User: The target is an ACT domain-containing protein from Acidobacteriota.

Target sequence: MRDVSIELKPHPGELARVTSILAQHHVTLRAGTALVVGGRIVARFVPSNIEAARRALDSASVRFEEGEIVPVLLESRAGEMAMLSTRLAEGGVNVRAIYLTGTAGPLLELAVVPDNVQKARRVLEHAAV

Starting minibinder: NKITPKKFAKMVDKGVEILKEDYDKYALQFSVPFGGELDNLKLQLGPNLDPDDEELKKLLKKYTKELLKSFKKIINS

Predicted structure:
């Protein structure tokens, strides 16, 4: 499972243009996260079909990067992301993003986007997945 | 009321608008499972600023309140 990361200037309508391109190409999105910092917008989206997302963004000349998602299932929402972040940090895993992507019954689904996927998988092998 | 990718983009633009000339001083972060609820909204001081600056902390509280109010309005539209 992968996400796409798009960096934009903080001009009105820039992100709306990107979401419209994805919609026009029938790219279904599961989740999104936004970071507005240092005069920039960084948006990440989890498409249901990564290849369709690539084609849509490429066809519109939208610059993007891909990340590999290590999915994590948690039983509770309160404080769980902070605990997970602490576990990754203690295991020496650099994380580009961590965000809620949905639910699986009573469980929360999280995307962990690490710099080192194999290391992240080892640190997280005792987390519910 | 579901949060769609279109509403998500509006929320980002509104966040930048609320922060105005101060948008480079703060880090705004939030996440959305589409069709779900807003998650993990954080507004923090930027890394280059004094975390103990009382004026920035007062503005942080003000902007957080405005963000939550405006985001709720977009979600419910």
């Amino acid at each position: 499972m992968r996400d796409v990361s798009i960096e934009l200037k903080p001009h009105p309508g820039e992100l709306a243009r990107v979401t419209s391109i994805l919609a026009q190409h029938h790219v279904t999105l599961r989740a999104g996260t936004a970071l507005v910092v240092g005069g920039r917008i960084v948006a990440r989206f989890v498409p249901s079909n990564i290849e369709a997302a690539r084609r849509a963004l490429d066809s519109a000349s939208v610059r993007f990067e891909e990340g590999e998602i290590v999915p994590v299932l948690l039983e509770s929402r309160a404080g769980e992301m902070a605990m997970l972040s602490t576990r990754l940090a203690e295991g020496g895993v650099n994380v580009r993003a961590i965000y809620l992507t949905g639910t699986a019954g009573p469980l929360l689904e999280l995307a962990v986007v690490p710099d080192n996927v194999q290391k992240a998988r080892r640190v997280l092998e005792h987390a519910a997945v | 009321n579901k949060i769609t990718p279109k509403k998500f983009a509006k929320m980002v633009d509104k966040g930048v608008e609320i922060l105005k000339e101060d948008y480079d001083k703060y880090a705004l972060q939030f996440s959305v499972p589409f069709g779900g609820e807003l998650d993990n909204l954080k507004l923090q001081l930027g890394p280059n600023l004094d975390p103990d600056d009382e004026e920035l902390k007062k503005l942080l509280k003000k902007y957080t309140k405005e963000l939550l109010k405006s985001f709720k309005k977009i979600i419910n539209s």

Reply: All structures and binding effects here are computed rather than measured, so they may be mistaken.

User: Binder Leu28, in the first strand, rests against target Val36 and shares a backbone hydrogen bond with it. Estimate whether L28W improves, impairs, or maintains binding.

Reply: It likely maintains binding, so the starting design remains the incumbent. Tryptophan keeps both interactions with target Val36, and its larger ring seems to add little.

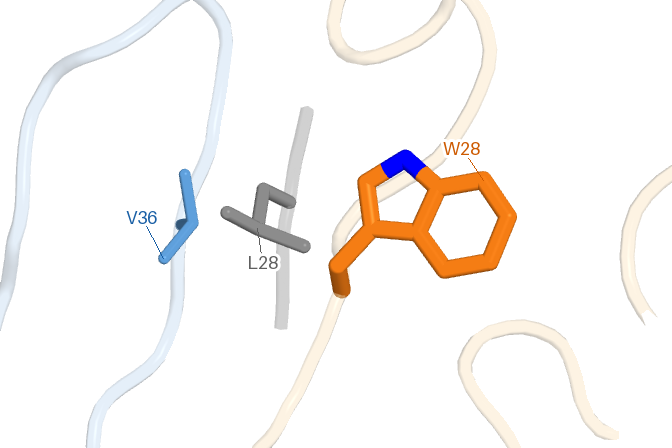
L28W, with the old side chain gray, the new one orange and target Val36 blue. Each close-up shows one of several predicted models, with close polar atoms joined by dashes; the text follows the consensus of the predictions, so the two can differ.

User: In the same strand, binder Ser31 touches and hydrogen-bonds to target Thr33. Does S31Q make the binder less effective?

Reply: Yes, it is predicted to be far less effective. Glutamine keeps a hydrogen bond to target Thr33 but loses the packing, and the binder shifts. The longer side chain probably fits poorly here.

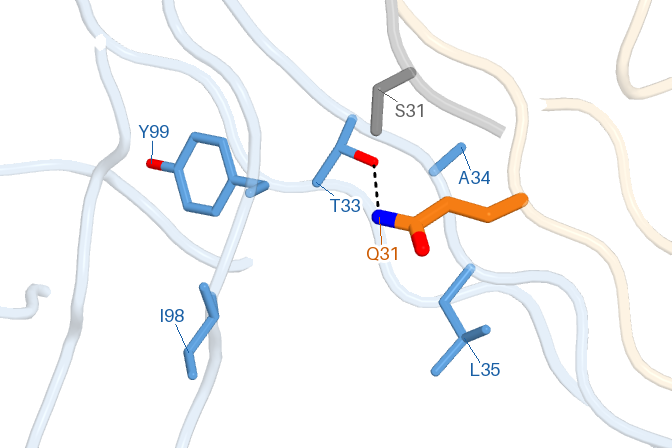
S31Q near target Thr33, Ile98 and Tyr99, with the old binder laid onto the new pose.

User: Binder Tyr26 grazes target Val36 and Val37, while binder Phe30 lies against target Ala34 and bonds through its backbone to that residue and Thr33. Say whether Y26F with F30I hurts or helps binding.

Reply: The pair is predicted to help, and this design becomes the incumbent. Isoleucine keeps the backbone bonds, while binder Val12 takes over contact with target Ala34. Binder Gln29 gains hydrogen bonds to target Thr33 and Ile98. Isoleucine's preference for strands may contribute, but neither substitution is tested alone.

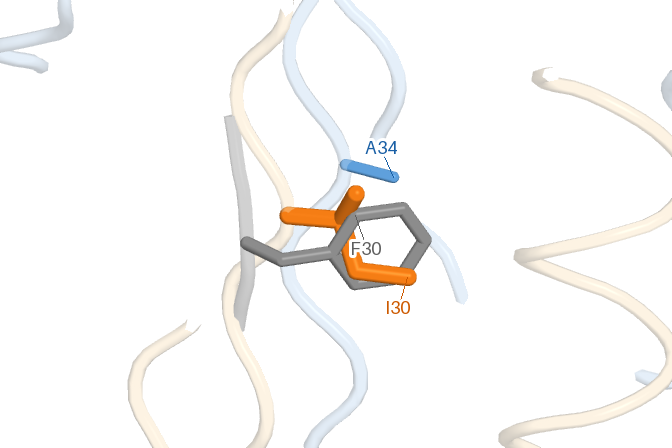
F30I beside target Ala34.

User: Binder Ala9, in the first helix, sits against target Leu15 and Ala16; binder Pro47, in a loop, has no steady contact. Estimate how A9S with P47N affects binding.

Reply: They likely impair it severely, and no reliable bound arrangement emerges. Serine may put a hydroxyl in a nonpolar spot, though losing proline could also loosen the binder's fold.

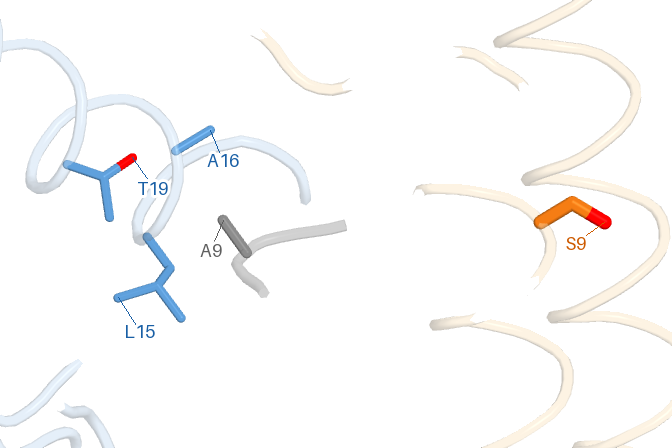
A9S overlaid on the earlier pose, near target Leu15, Ala16 and Thr19.

User: Binder Ile30 and Val32 pair their backbones with target Ala34 and Gly32, respectively. Do I30K and V32D render the binder less effective?

Reply: Yes, predicted binding is far worse, and the binder cannot be placed with confidence. Charges are probably costly to bury along this strand, and aspartate is also a poor strand former.

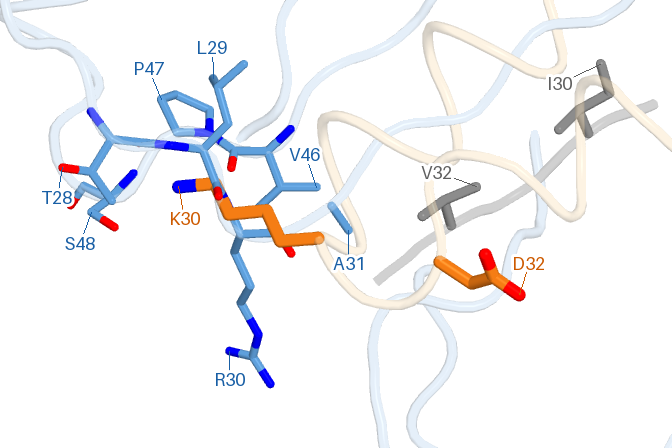
I30K and V32D overlaid on the earlier pose, near target Leu29, Arg30 and Ala31.

User: Say whether I30N alone hurts or helps, given binder Ile30's backbone bonds to target Thr33 and Ala34.

Reply: It is expected to hurt greatly, leaving no dependable pose. Although those bonds use the backbone, a hydrophobic side chain such as isoleucine or phenylalanine may hold the strand in position to make them.

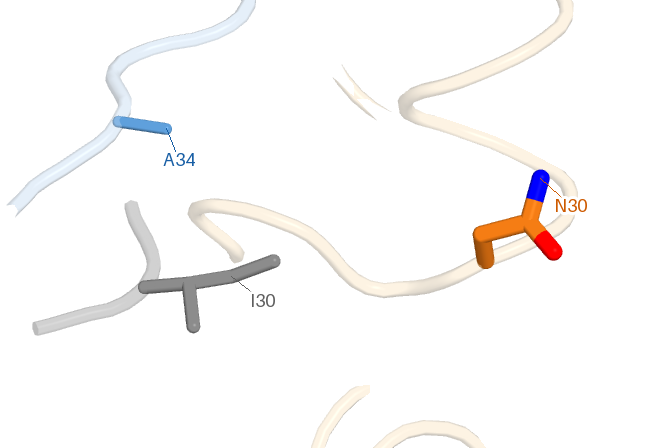
I30N overlaid on the earlier pose, beside target Ala34.

User: Binder Tyr23, in a loop, touches target Gly38 and Gly39; binder Pro33, ending the first strand, touches target Leu100 and Gly102. Estimate whether Y23K with P33A improves, impairs, or maintains binding.

Reply: The pair likely improves it, and both substitutions carry forward. Lysine forms a backbone hydrogen bond with target Gly38. Alanine only skims the surface, but binder Leu38 now meets target Leu100 and Gly102. Either change could explain the gain.

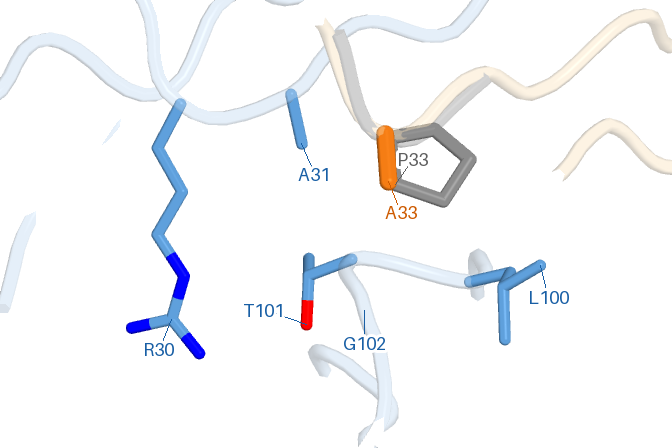
P33A near target Leu100, Thr101 and Gly102.

User: Binder Asp13, in the first helix, hydrogen-bonds to the backbone of target Gly13, and binder Ser31 bonds to target Thr33. Do D13M and S31H make the binder less effective?

Reply: Yes, far less in the prediction, which finds no convincing complex. Methionine cannot replace aspartate's hydrogen bond, and histidine may crowd the paired strands.

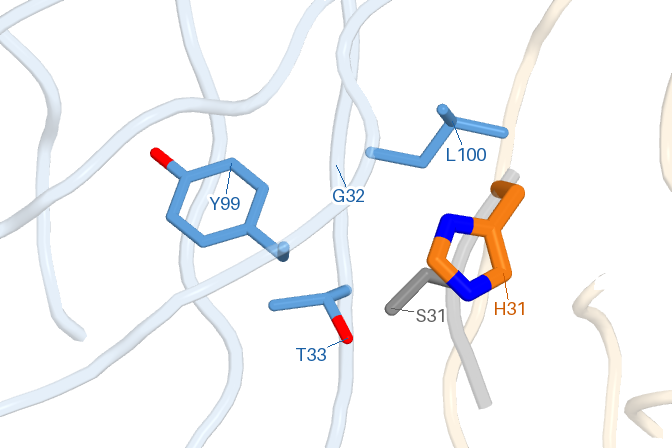
S31H near target Thr33, Tyr99 and Leu100.

User: Binder Ser31 bonds to target Thr33. Binder Phe34, in a loop, nestles among target Leu29, Arg30, Ala31, Gly32 and Phe45, with a backbone bond to Arg30. Say whether S31T with F34Y hurts or helps.

Reply: The pair hurts modelled binding greatly. Both residues keep their contacts, and threonine adds packing against target Thr33 and Leu100. Binder Leu28 loses its packing with target Val36, and binder Gln29 its bond to target Ile98, but the contacts do not readily explain so large a drop.

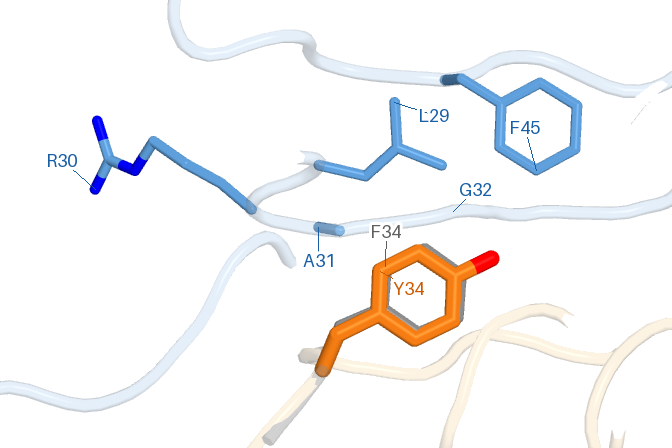
F34Y among target Leu29, Arg30 and Phe45.

User: Estimate what F34L alone does at that patch around target Leu29 and Phe45.

Reply: It likely impairs binding severely, with no trustworthy pose. Leucine is hydrophobic too, so the patch seems to need the size and flat shape of phenylalanine.

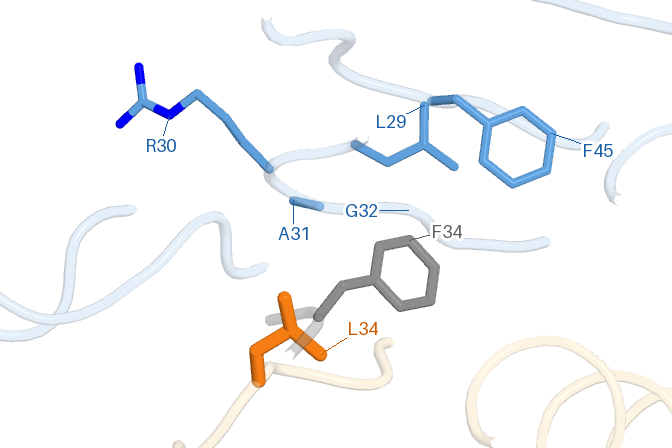
F34L among target Leu29, Arg30 and Phe45.

User: Binder Phe8 reaches from the first helix to target Leu15, Gly32, Thr33, Ala34 and Phe45. Does F8S render the binder less effective?

Reply: Yes, computed binding is far worse, and the binder's placement is uncertain. A small polar serine probably leaves this largely hydrophobic surface uncovered.

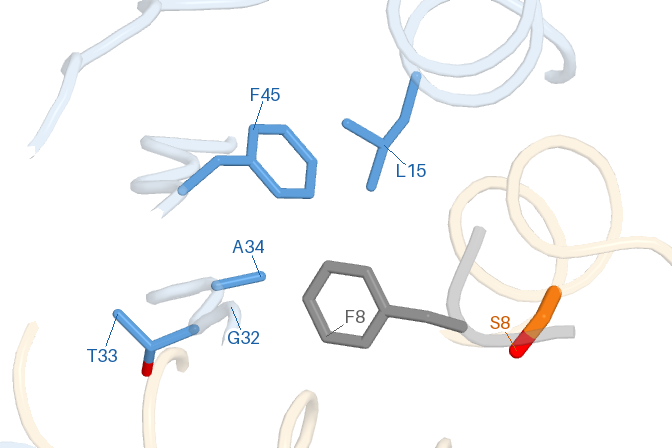
F8S overlaid on the earlier pose, near target Leu15, Ala34 and Phe45.

User: Binder Ala33 brushes target Arg30, Ala31, Thr101 and Gly102; binder Asn40, in the second strand, grazes target Leu100. Say whether A33P with N40T hurts or helps.

Reply: Neither, by prediction, so the incumbent stays. Both new residues lean on target Leu100, and proline also meets target Thr101 and Gly102, while binder Leu38 loses the latter. The contacts may simply be redistributed.

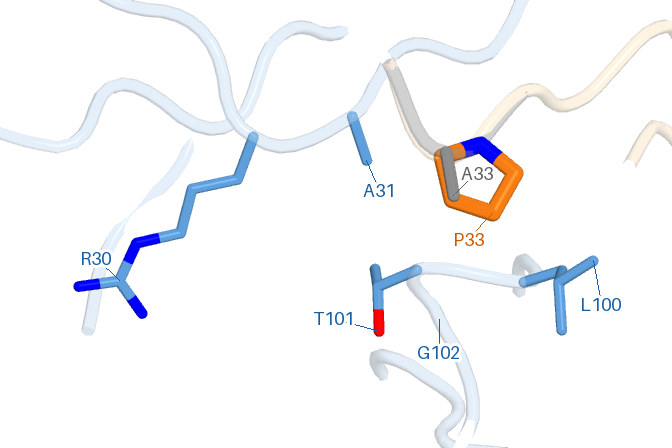
A33P near target Leu100, Thr101 and Gly102.

User: Binder Asp13 bonds to target Gly13, and binder Phe34 covers the patch by target Phe45. Estimate the effect of D13I with F34W.

Reply: They likely impair binding severely. The binder shifts, neither new residue holds a steady contact, and binder Phe8 loses target Leu15. Tryptophan may be too large, though the lost aspartate bond could also be responsible.

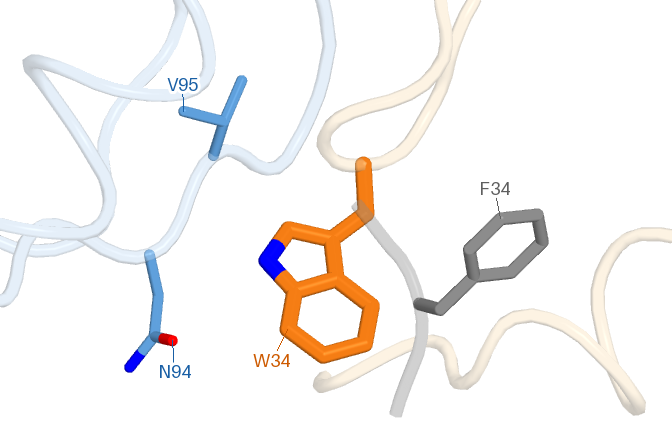
F34W with target Asn94 and Val95, the old binder laid onto the new pose.

User: Binder Ala27, in the first strand, only skims target Val36 and Val37. Does A27S make the binder less effective?

Reply: No, it is predicted to be about equally effective, and the incumbent stands. Serine lightly touches the same residues and target Leu35, while binder Leu28 loses its packing with target Val36. This peripheral position seems to tolerate a hydroxyl.

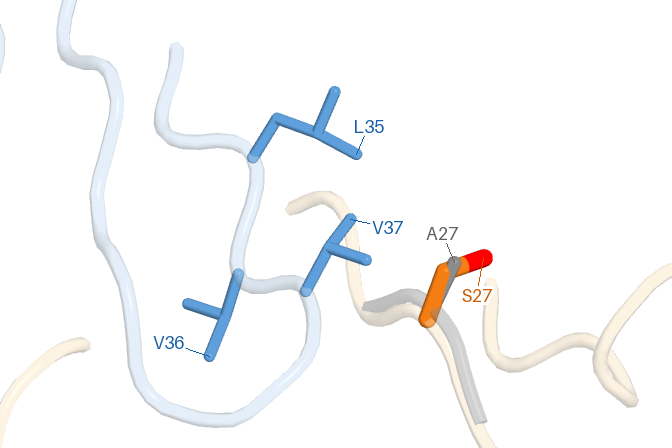
A27S beside target Leu35, Val36 and Val37.

User: Binder Phe8 covers the surface around target Leu15 and Phe45, and binder Asp13 bonds to target Gly13. Say whether F8A with D13E hurts or helps.

Reply: The pair is expected to hurt greatly, and no credible pose remains. Losing the ring is probably enough, as F8S suggests, so glutamate's own effect is unknown.

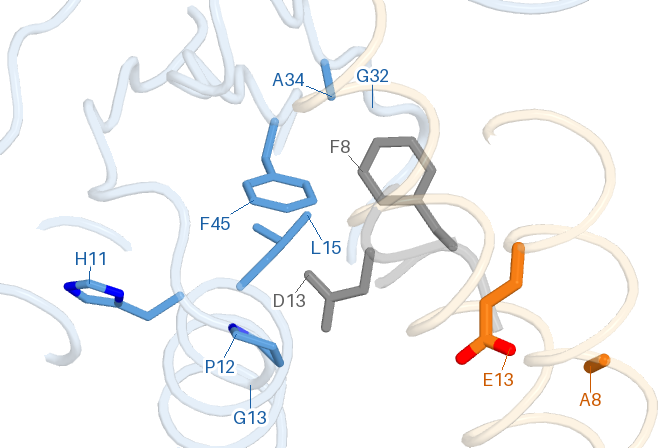
F8A and D13E overlaid on the earlier pose, near target Gly13, Leu15 and Phe45.

User: Binder Ala9 touches target Leu15 and Ala16, and binder Ile30 pairs with target Ala34. Estimate whether A9V with I30T improves, impairs, or maintains binding.

Reply: They likely impair it severely, leaving the complex ill-defined. Valine may crowd the target's helix, while threonine, though suited to strands, may be too polar, echoing I30N.

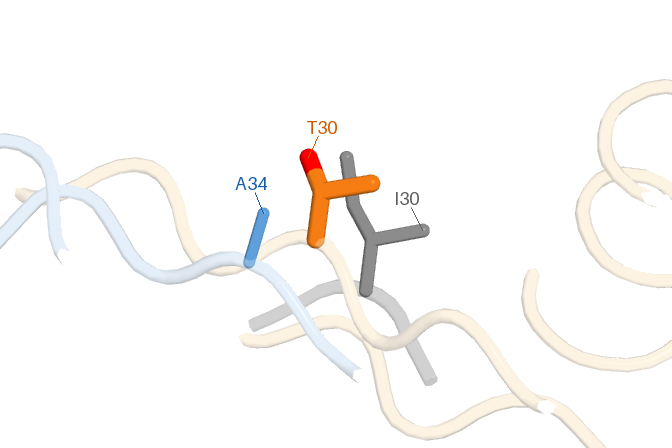
I30T beside target Ala34.

User: Binder Val12, in the first helix, contacts target Leu15, Ala34 and Ile41; binder Ser31 bonds to target Thr33. Do V12I and S31A render the binder less effective?

Reply: Yes, far less as modelled, with no reliable placement. Isoleucine may overfill a snug site, and alanine lacks serine's hydrogen-bonding hydroxyl. Their effects cannot be separated.

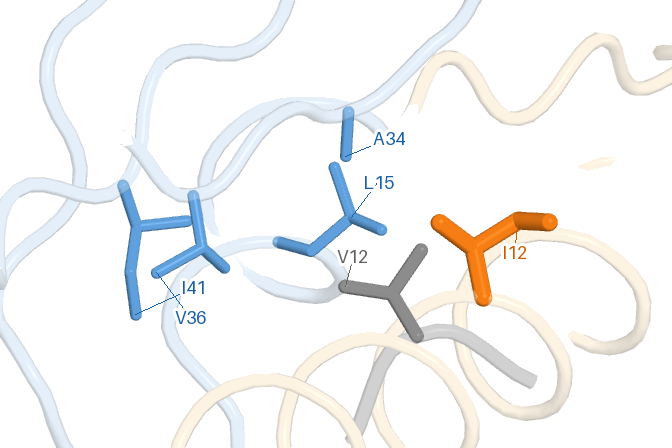
V12I among target Leu15, Ala34, Val36 and Ile41.

User: Binder Asp39, in the second strand, makes only glancing contact with target Leu100. Say whether D39F hurts or helps.

Reply: It is predicted to help, and this design becomes the incumbent. Phenylalanine still only grazes target Leu100, while binder Val32 gains packing against target Gly32. Removing a charge near leucine may be favorable, but the contacts explain little.

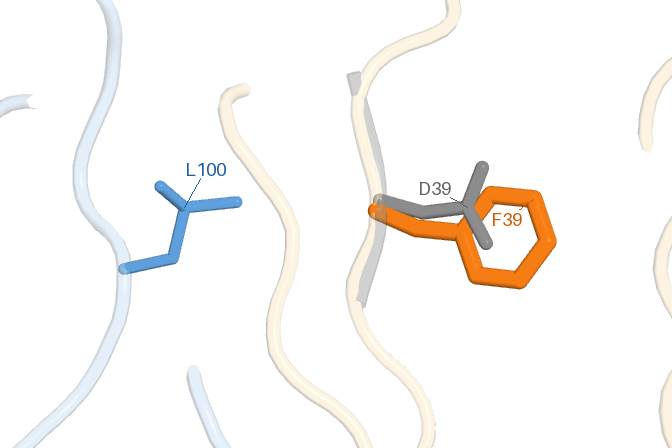
D39F beside target Leu100.

User: Which design ranks highest overall?

Reply: The one carrying Y23K, Y26F, F30I, P33A and D39F. It has a confidently modelled interface and is predicted to bind far better than the start.

Its sequence: NKITPKKFAKMVDKGVEILKEDKDKFALQISVAFGGELFNLKLQLGPNLDPDDEELKKLLKKYTKELLKSFKKIINS

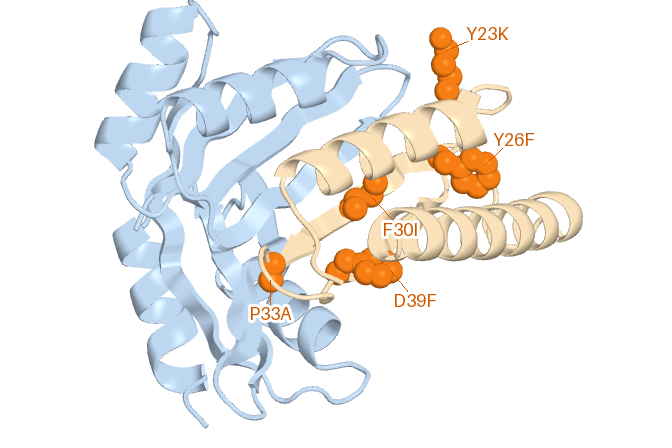
The final complex, with the target pale blue, the binder pale orange and side chains that differ from the start as orange spheres.

User: What does this target want from a binder?

Reply: The predictions favor two phenylalanine anchors: binder Phe8 against target Leu15 and Phe45, and binder Phe34 against target Leu29 through Gly32 and Phe45. Binder residues 28, 30 and 32 pair their backbones with the target's strand, with a hydrophobic side chain preferred at 30 and a small serine at 31 bonding to target Thr33.

In the binder's helix, they favor keeping compact, nonpolar Ala9 and Val12 and hydrogen-bonding Asp13, although that evidence comes only from paired substitutions. Binder positions 27, 28 and 33 appear more tolerant, and phenylalanine is preferred to aspartate at 39. The changes to avoid are shrinking or reshaping either anchor, making position 30 polar or charged, and adding bulk at 31.